The target is an acetyltransferase of the GNAT family from Alcaligenaceae, and the sequence shown may be only one of its domains.

Target sequence: MFEYRLLSPADIGEICRLQEVCYSADFHESPRSLLAKVLAAPQSCFLACREGRAVAYILALPWKAGEPIALDSACCSIPQAADCMYIHDMAVGPSARGGGAGRQLLERVHAVAERLSLRRHCLVAVQGAASFWERHGFRRQEAGSGIDSCLARYGPDALYMERIVPQAAYGGPPDML

Starting binder: MEDEFDRFDREYAEELLESSKEMREYFKRKDYKDLEFTREEFDEMSKAIEERIRRLEEFLESS

Backbone model:
């Protein structure tokens, strides 16, 4: 059974270890890049632990749709006009696979997005992860020129993906198509 | 446009303020070498935390 909680700066060493076993070196980020996300959005970054040791994590932050964050960006500030919840990174270590950690981390991020009324959720899928994200309701979006330049940093197989949460019954406003 | 926290309800802003204060206390206990950062990087992060705390306190007072 895993314990889930918000990430703190003290967890960055464990996050770095998880990233080493979950991603090829091409996708590794520096400790200060990872810490920048936790500092920017401390309420939407979560850790899964077992017996005091991190086994999975997710880094997410309110952001602008269509503007994915470059790998290893060390400065990250929440935009004032955020219109999406951006999932920057998620890793599930080998010892946590098949135990539901990825789903539980996603559910926690989705709960924050709902609380902030961020109906659009965005990410860049790498290393063949697109089918996992499709099972969670994300779909590939065609890249614009700005998205293409950021995707180049992630490599040729990177895909920008989005999910739109259905609009709840909302008093007054016109429907979106 | 200046209301960077417009999307937040008051409780969320209070929670973010509390988390930010915990991060400030963490950084007070550390030297930049403890986190393997340059002094400049450490100071920039600490300053960003202090600035967020100040802005959140102003936002919560003005609400």
């Amino acid at each position: 059974m895993f314990e889930y909680r918000l990430l703190s700066p003290a967890d960055i060493g464990e996050i770095c270890r998880l990233q080493e076993v979950c991603y090829s070196a091409d996708f590794h980020e520096s400790p200060r890049s990872l810490l920048a996300k936790v500092l920017a959005a401390p309420q939407s970054c979560f850790l899964a632990c077992r017996e005091g040791r991190a086994v999975a994590y997710i880094l997410a932050l309110p952001w602008k749709a269509g503007e994915p964050i470059a790998l290893d960006s060390a400065c990250c500030s929440i935009p004032q006009a955020a219109d999406c919840m951006y999932i920057h990174d998620m890793a599930v270590g080998p010892s946590a696979r098949g135990g539901g950690a990825g789903r539980q981390l996603l559910e926690r991020v989705h709960a924050v997005a709902e609380r902030l009324s961020l109906r659009r959720h965005c990410l860049v899928a790498v290393q063949g992860a697109a089918s996992f994200w499709e099972r969670h309701g994300f779909r590939r979006q065609e890249a614009g020129s700005g998205i293409d330049s950021c995707l180049a940093r992630y490599g040729p197989d990177a895909l920008y993906m989005e999910r739109i949460v259905p609009q709840a019954a909302y008093g007054g406003p016109p429907d979106m198509l | 446009m200046e209301d960077e926290f417009d999307r937040f309800d008051r409780e969320y802003a209070e929670e973010l303020l509390e988390s930010s204060k915990e991060m400030r206390e963490y950084f007070k206990r550390k030297d930049y070498k403890d986190l393997e950062f340059t002094r400049e990087e450490f100071d920039e992060m600490s300053k960003a935390i202090e600035e967020r705390i100040r802005r959140l306190e102003e936002f919560l007072e003005s609400s």

Every structure and binding effect described here was computed, and none was measured in a laboratory.

### Trial 1: Met45 to Asn

When Met45 to Asn was applied in helix 2 of the binder, contact with the target was predicted to strengthen. Met45 had lain against the target's Arg32, Leu35 and Leu39. Asn45 kept only Leu39 but gained a side-chain hydrogen bond to the backbone of the target's Ala74, while the binder's Glu41 and Glu44 came to rest on Cys75. Probably a polar amide suited the exposed backbone here better than a greasy chain did. Asn45 was carried forward.

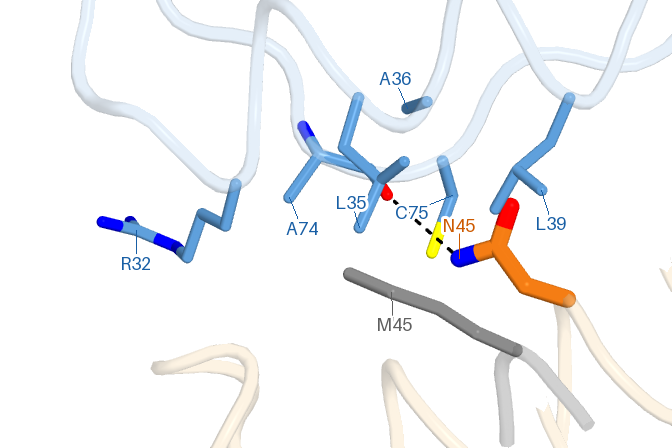
Binder Met45 to Asn beside target residues Arg32, Leu35, Ala36, Leu39, Ala74 and Cys75, with the old side chain gray, the new one orange and the target blue. In every panel, a dashed line is a polar contact in that particular model; the description keeps to bonds found in a majority of the models.

### Trial 2: Phe37 to Gln

With Phe37 to Gln, in the loop between the helices, the binder was predicted to bind the target less avidly than the best design so far. Phe37 had covered the target's Arg32, Leu35, Leu39 and Ala74, whereas Gln37 reached only Leu35. The hydrogen bond from Asn45 to Ala74 also disappeared. A likely reason is that the smaller, polar side chain could not replace the broad nonpolar surface of the ring. Phe37 stayed.

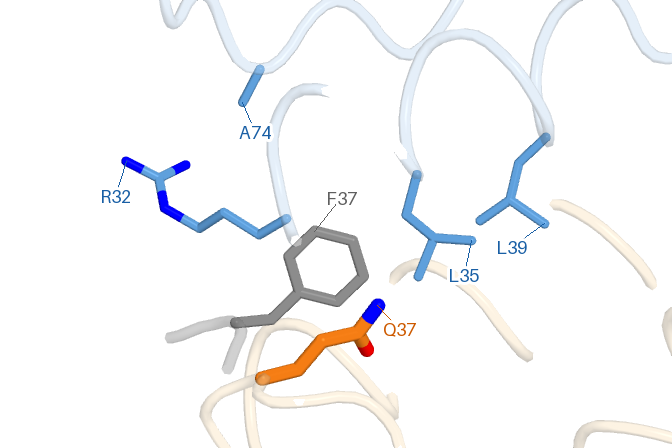
Binder Phe37 to Gln beside target residues Arg32, Leu35, Leu39 and Ala74.

### Trial 3: Asp9 to Pro, Met23 to Leu and Arg52 to Glu

The binder was altered by three mutations together: Asp9 to Pro and Met23 to Leu in helix 1, and Arg52 to Glu in helix 2. Its predicted grip on the target was greatly loosened. Asp9 lost its salt bridge with the target's Arg115, and Arg52 its hydrogen bonds to the backbone of Leu39 and Ala40. Leu23 kept Met23's contacts with Pro9 and Leu39 and added Pro42. Proline tends to disrupt helices, which may have contributed, but the trial cannot separate the three effects. None was kept.

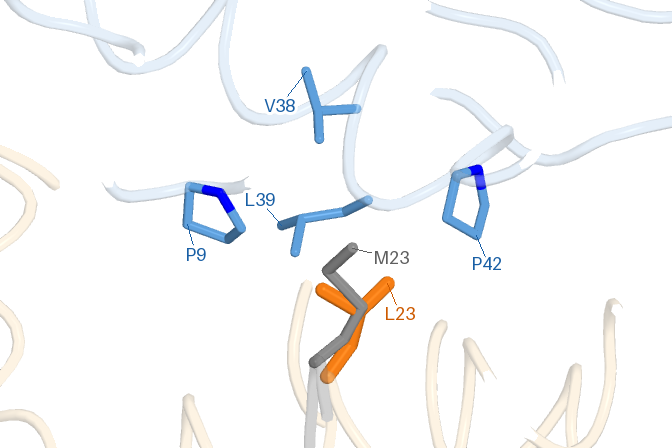
Binder Met23 to Leu, one of three mutations in this trial, beside target residues Pro9, Val38, Leu39 and Pro42.

### Trial 4: Asp6 to Ile

According to the structural model, Asp6 to Ile, near the start of helix 1, left binding to the target about unaffected. Asp6 had made no steady contact, while Ile6 settled against the target's Ala82 and Leu116. In exchange, the binder's Glu4 lost Gln80, and Arg7 lost hydrogen bonds to the backbone of Ala82 and Leu116. The new nonpolar contact may simply have offset those losses. The best design so far kept Asp6.

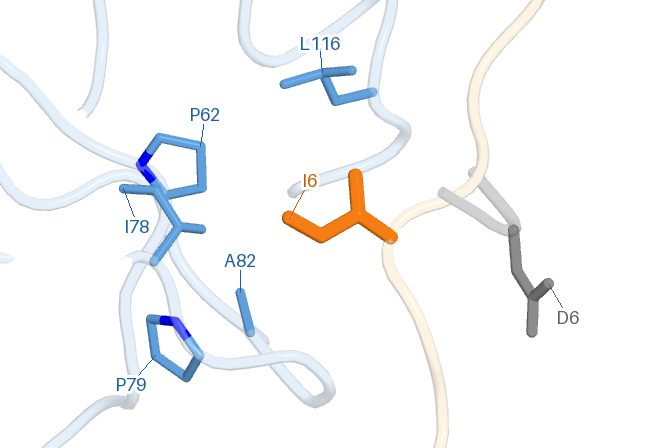
Binder Asp6 to Ile beside target residues Pro62, Ile78, Pro79, Ala82 and Leu116, with the old binder laid onto the new pose.

### Trial 5: Glu36 to Ser

For the Glu36 to Ser variant, predicted affinity relative to the best design so far stayed about level. This loop residue grazed the target's Pro31 and Arg32 both before and after the change. Elsewhere, the binder's Met23 gained Val38 and Pro42, while Phe37 lost Ala74. With so little contact at the site itself, little effect would be expected from either side chain. Glu36 remained.

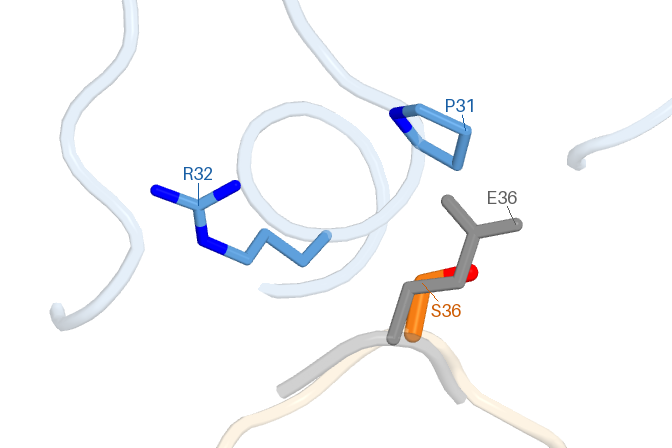
Binder Glu36 to Ser beside target residues Pro31 and Arg32.

### Trial 6: Tyr26 to Phe

One would expect the Tyr26 to Phe variant, compared with the best design so far, to bind the target about as tightly. In helix 1, both side chains lay against the target's Pro9. The mutation removes only a hydroxyl, which had no hydrogen bond to the target in the model, so the aromatic ring was probably what mattered. Met23 and Arg52 both gained Pro42, and Arg7 lost Leu118. Tyr26 was retained.

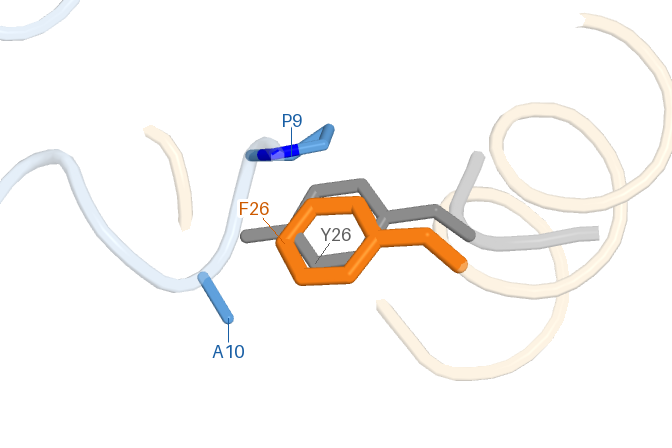
Binder Tyr26 to Phe beside target residues Pro9 and Ala10.

### Trial 7: Asn45 to Phe

When Asn45 to Phe was applied in helix 2, contact with the target was predicted to weaken. Asn45 had touched Leu39 and hydrogen-bonded to the backbone of Ala74. Phe45 kept Leu39 and added Ala36, but could not make that hydrogen bond with its side chain. Together with the first trial, this suggests that polarity counted for more than nonpolar bulk at this position. Asn45 stayed in place.

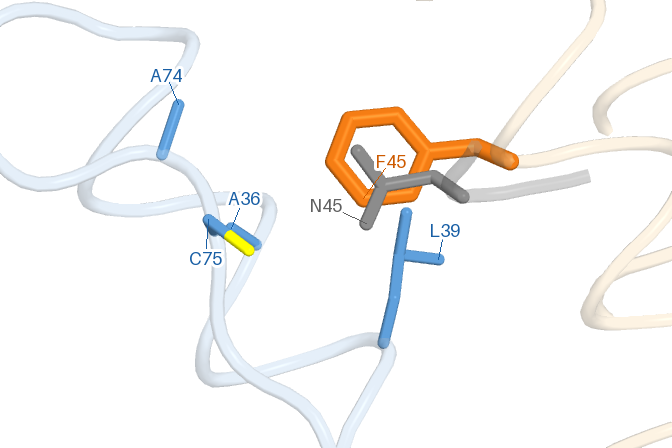
Binder Asn45 to Phe beside target residues Ala36, Leu39, Ala74 and Cys75.

### Trial 8: Glu11 to Asp, Glu41 to Arg and Arg55 to Gly

With Glu11 to Asp in helix 1, and Glu41 to Arg and Arg55 to Gly in helix 2, the binder was predicted to bind the target far less avidly. The model could not place this variant reliably, so its new contacts are unknown. Before the change, Glu41 had formed a salt bridge with the target's Arg32 and lain on Ala74 and Cys75, while Glu11 and Arg55 made only marginal contacts. Arginine at 41 would set like charges near each other, a plausible but unisolated cause. All three mutations were dropped.

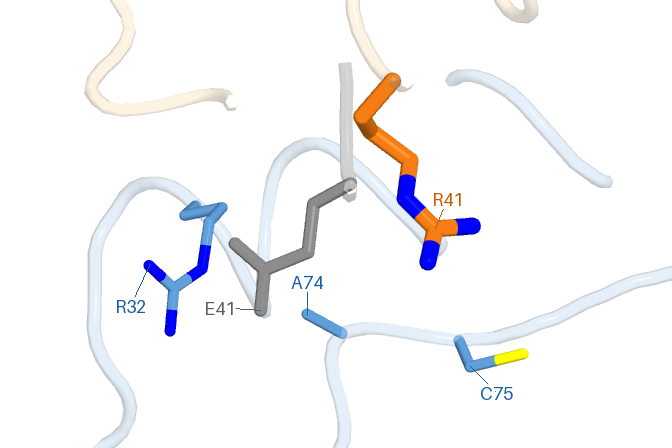
Binder Glu41 to Arg, one of three mutations in this trial, beside target residues Arg32, Ala74 and Cys75.

### Trial 9: Glu11 to Ala, Tyr12 to Leu and Phe37 to Glu

The binder was altered by Glu11 to Ala and Tyr12 to Leu in helix 1 and Phe37 to Glu in the loop. Its predicted grip on the target was greatly loosened, and again no trustworthy placement emerged. Tyr12 had lain on the target's Gln43, Arg115 and Leu116, and Phe37 on Arg32, Leu35, Leu39 and Ala74. Losing the ring at 37 probably hurt, since glutamine there was also predicted to be worse, but the shares of the three mutations remain unknown. None was carried forward.

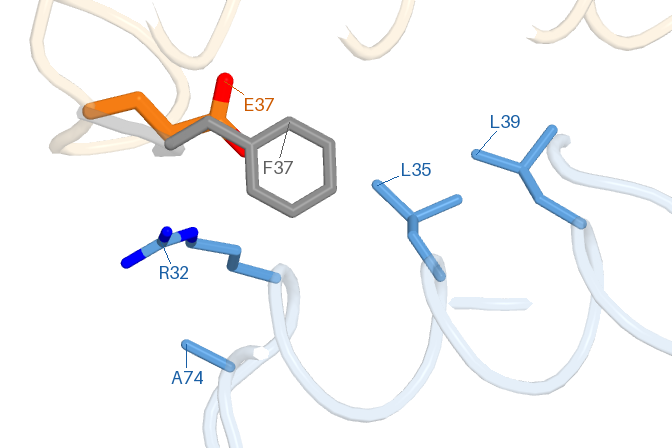
Binder Phe37 to Glu, one of three mutations in this trial, beside target residues Arg32, Leu35, Leu39 and Ala74.

### Trial 10: Tyr12 to Gln

According to the structural model, Tyr12 to Gln in helix 1 decreased binding to the target. Gln12 gained a hydrogen bond to the target's Arg115 and still lay against it, but contact with Gln43 and Leu116 was gone. Arg7 also lost its hydrogen bonds to the backbone of Ala82 and Leu116. The polar side chain was probably a poor partner for the nonpolar Leu116. Tyr12 was kept.

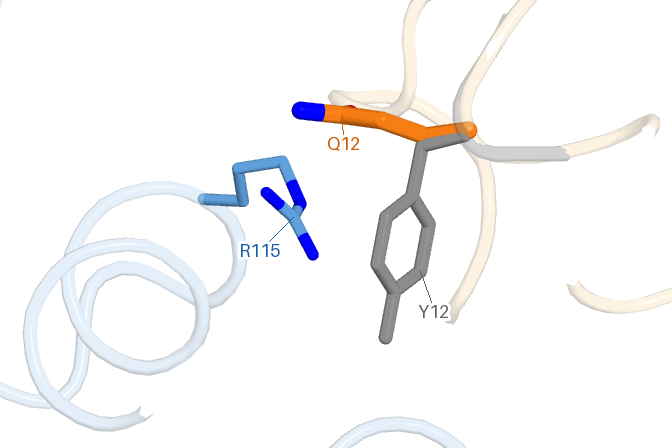
Binder Tyr12 to Gln beside target residue Arg115, with the old binder laid onto the new pose.

### Trial 11: Leu35 to Gln

For the Leu35 to Gln variant, predicted affinity relative to the best design so far stayed about level. The binder's residue 35, in the loop, lay against the target's own Leu35 in both versions, and Met23 gained Pro42. A single neighbor contact, kept after the change, may explain why polarity mattered little here. The binder's Leu35 stayed.

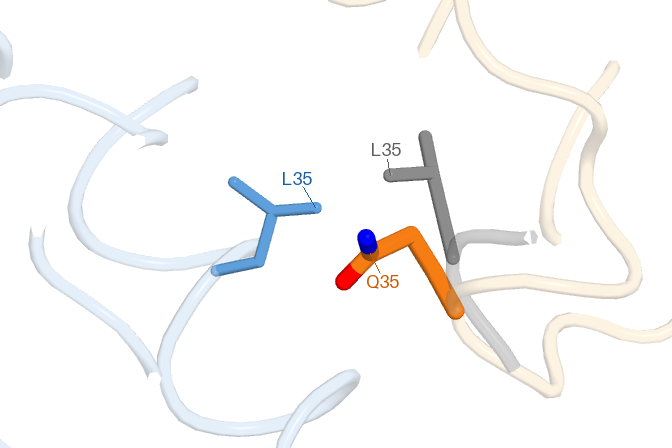
Binder Leu35 to Gln beside the target's Leu35.

### Trial 12: Glu2 to Asp

One would expect the Glu2 to Asp variant, compared with the best design so far, to bind the target about as tightly. Near the start of the chain, neither side chain made steady contact with the target, and both carry a negative charge, so little change is unsurprising. Met23 gained Pro42 and Glu41 lost Cys75. Glu2 was retained.

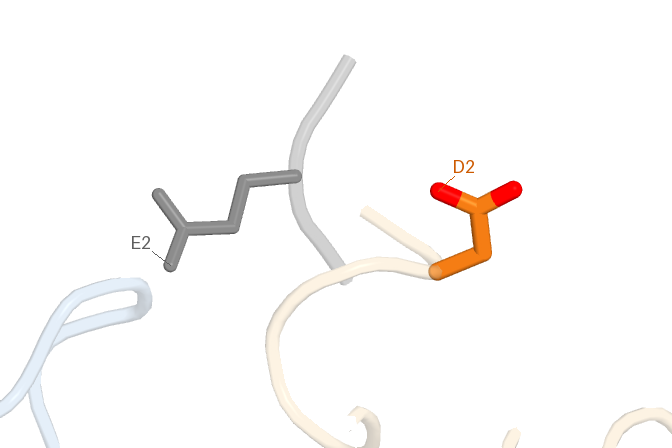
Binder Glu2 to Asp, with the old binder laid onto the new pose and no target residue close enough to be drawn.

### Trial 13: Tyr26 to Phe, Glu36 to Arg and Arg55 to Ile

When Tyr26 to Phe in helix 1, Glu36 to Arg in the loop and Arg55 to Ile in helix 2 were applied together, contact with the target was predicted to weaken greatly. Phe26 still lay on the target's Pro9, and alone it had made little difference. Arg36 only grazed Arg32, where like charges may have been unhelpful. Ile55 lost Arg55's faint touch on Gln80, and Arg7 lost Leu116 and Leu118. These contacts do not fully explain so large a drop. No mutation was kept.

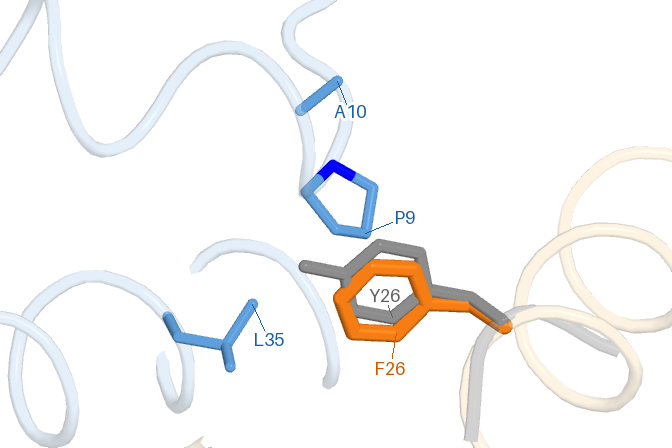
Binder Tyr26 to Phe, one of three mutations in this trial, beside target residues Pro9, Ala10 and Leu35.

### Trial 14: Phe27 to Met, Glu41 to Leu and Arg52 to Lys

With Phe27 to Met in helix 1, and Glu41 to Leu and Arg52 to Lys in helix 2, the binder was predicted to bind the target less avidly. Met27 kept Phe27's contact with Leu39. Leu41 still touched Ala74 but lost Cys75 and the salt bridge with Arg32, which an uncharged side chain cannot form. Lys52 kept the hydrogen bond to the backbone of Ala40 but not the one to Leu39. The combined result cannot be assigned to one mutation. The best design so far was unchanged.

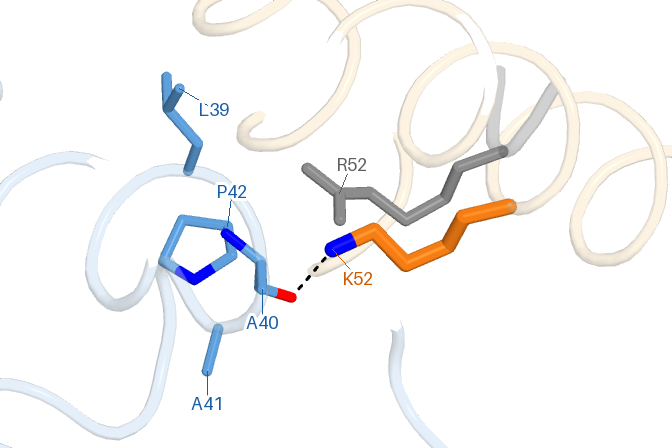
Binder Arg52 to Lys, one of three mutations in this trial, beside target residues Leu39, Ala40, Ala41 and Pro42.

### Trial 15: Leu16 to Trp

The binder was altered by Leu16 to Trp in helix 1. Its predicted grip on the target was tightened. Leu16 had touched the target's Pro42 and Gln43, while Trp16 spread over Ala41, Gln43, Pro62 and Ile78. Ser19 also gained contact with Gln43, Met23 with Pro42 and Tyr26 with Leu35, though Tyr12 lost Gln43. The larger aromatic surface probably accounts for the wider contact. Trp16 joined Asn45 in the best design so far.

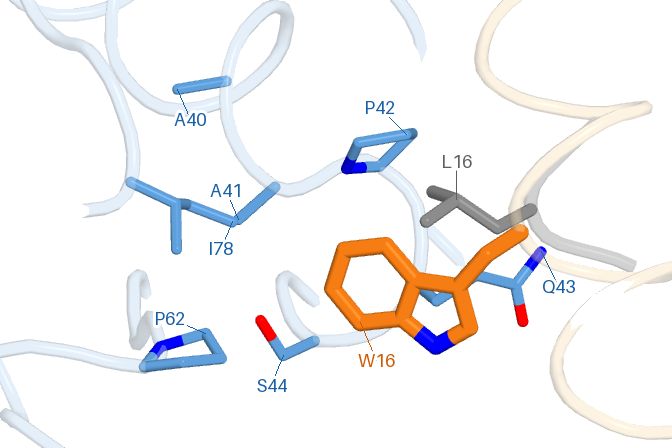
Binder Leu16 to Trp beside target residues Ala40, Ala41, Pro42, Gln43, Ser44, Pro62 and Ile78.

### Trial 16: Ala48 to Asn

According to the structural model, Ala48 to Asn in helix 2 left binding to the target about unaffected. Both side chains lay against the target's Ser77, and Asn48 added a hydrogen bond to the backbone of Cys76. The contacts alone do not show why this bond brought no clear gain; perhaps the cost of drying a polar group offset it. Ala48 stayed for now.

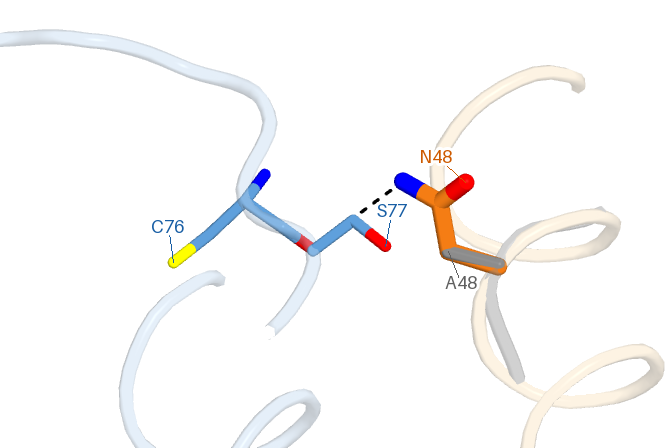
Binder Ala48 to Asn beside target residues Cys76 and Ser77.

### Trial 17: Ser19 to Asp

For the Ser19 to Asp variant, predicted affinity relative to the best design so far fell sharply. In helix 1, Asp19 kept Ser19's contact with the target's Pro42 and its hydrogen bond to Gln43, but no longer lay against Gln43. Nearby, Trp16 lost Ala41 and Ile78. The added negative charge may have been costly in this closely packed spot, though the contacts only partly explain the size of the fall. Ser19 remained.

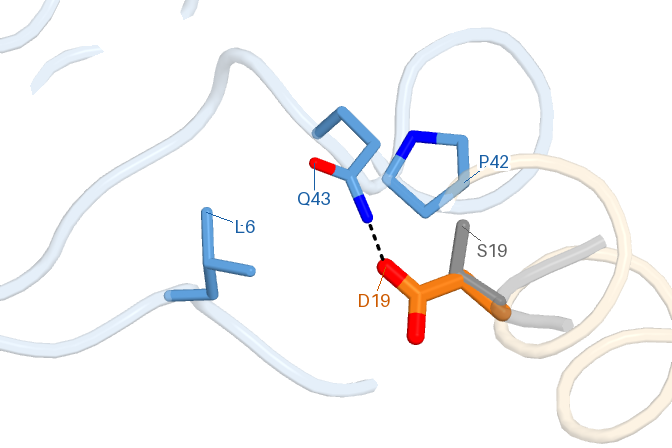
Binder Ser19 to Asp beside target residues Leu6, Pro42 and Gln43.

### Trial 18: Glu11 to Lys, Tyr12 to Leu and Ala48 to Asn

One would expect the variant with Glu11 to Lys and Tyr12 to Leu in helix 1 and Ala48 to Asn in helix 2, compared with the best design so far, to bind the target more tightly. Leu12 gave up Val112, kept Arg115 and Leu116, and gained Met176, a nonpolar pairing that may have helped. Lys11 only grazed Arg115, as Glu11 had. Asn48 again bonded to the backbone of Cys76, though alone it had changed little. Arg52 exchanged its hydrogen bonds to Leu39 and Ala40 for contact with Ile78. Credit cannot be divided among the mutations, and all three were carried forward.

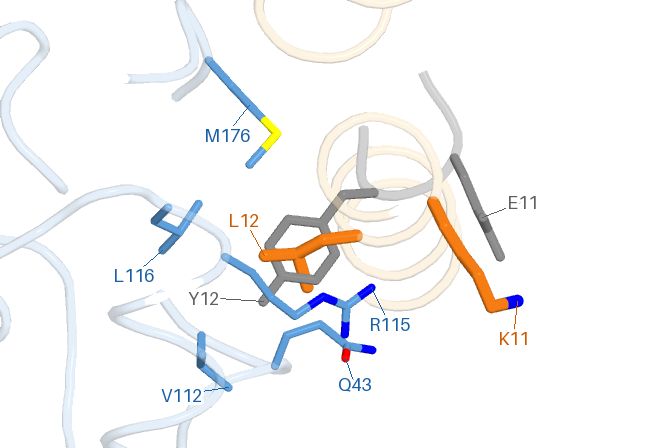
Binder Tyr12 to Leu and Glu11 to Lys beside target residues Gln43, Val112, Arg115, Leu116 and Met176.

### Trial 19: Ile49 to Val

When Ile49 to Val was applied in helix 2, contact with the target was predicted to weaken. Ile49 had lain firmly against the target's Leu39, which Val49 only grazed. Phe8 gained Leu116, evidently without making up the difference. The shorter side chain probably filled the space beside Leu39 less well. Ile49 was kept.

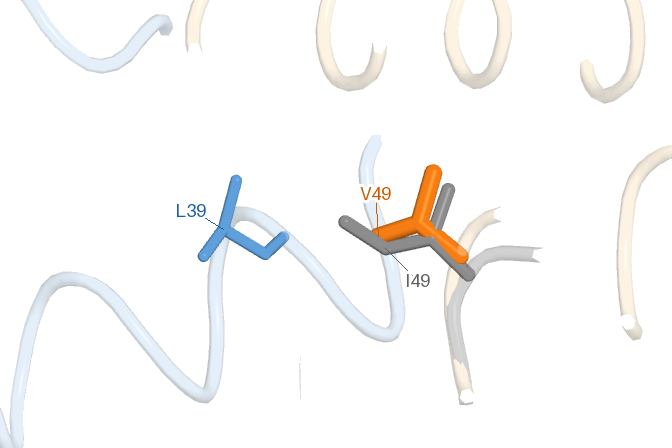
Binder Ile49 to Val beside target residue Leu39.

### The final design

The best design overall was the one from trial 18, carrying Lys11, Leu12, Trp16, Asn45 and Asn48. It was predicted to bind far better than the starting binder.

Final binder: MEDEFDRFDRKLAEEWLESSKEMREYFKRKDYKDLEFTREEFDENSKNIEERIRRLEEFLESS

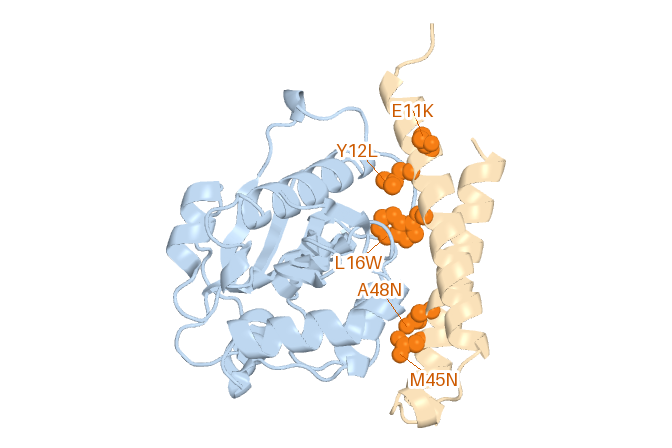
The whole final complex, with the target pale blue, the binder pale orange and the side chains that differ from the start shown as orange spheres.

### What this target wants from a binder

The predictions favor a two-helix binder with nonpolar side chains along helix 1. Trp16 covers the target's Ala41, Pro42, Gln43 and Pro62, and was favored over leucine. Position 12 lies against Arg115 and Leu116. Glutamine was disfavored there, and leucine appeared in both a favored and a strongly disfavored combination, so its own value is unsettled. An aromatic ring at 26 suits Pro9, with or without the hydroxyl. Small, uncharged Ser19 was strongly favored over aspartate.

In the loop, Phe37 is best kept aromatic, since glutamine was disfavored alone and glutamate in combination.

Helix 2 needs more polarity. Asn45, which bonds to the target's backbone near Ala74, was favored over both methionine and phenylalanine. Asn48 is acceptable, with no clear benefit alone. Ile49 was favored over valine against Leu39. Glu41 pairs with Arg32, and Arg52 and Arg55 bond to the target's backbone in the final model. Keeping all three is sensible but less certain, because they were changed only in combinations.

The predictions advise against trading nonpolar bulk for polarity at 37, adding negative charge at 19, or shortening the side chain at 49. Positions 2, 35 and 36 tolerated the single changes tried, and offer little obvious leverage.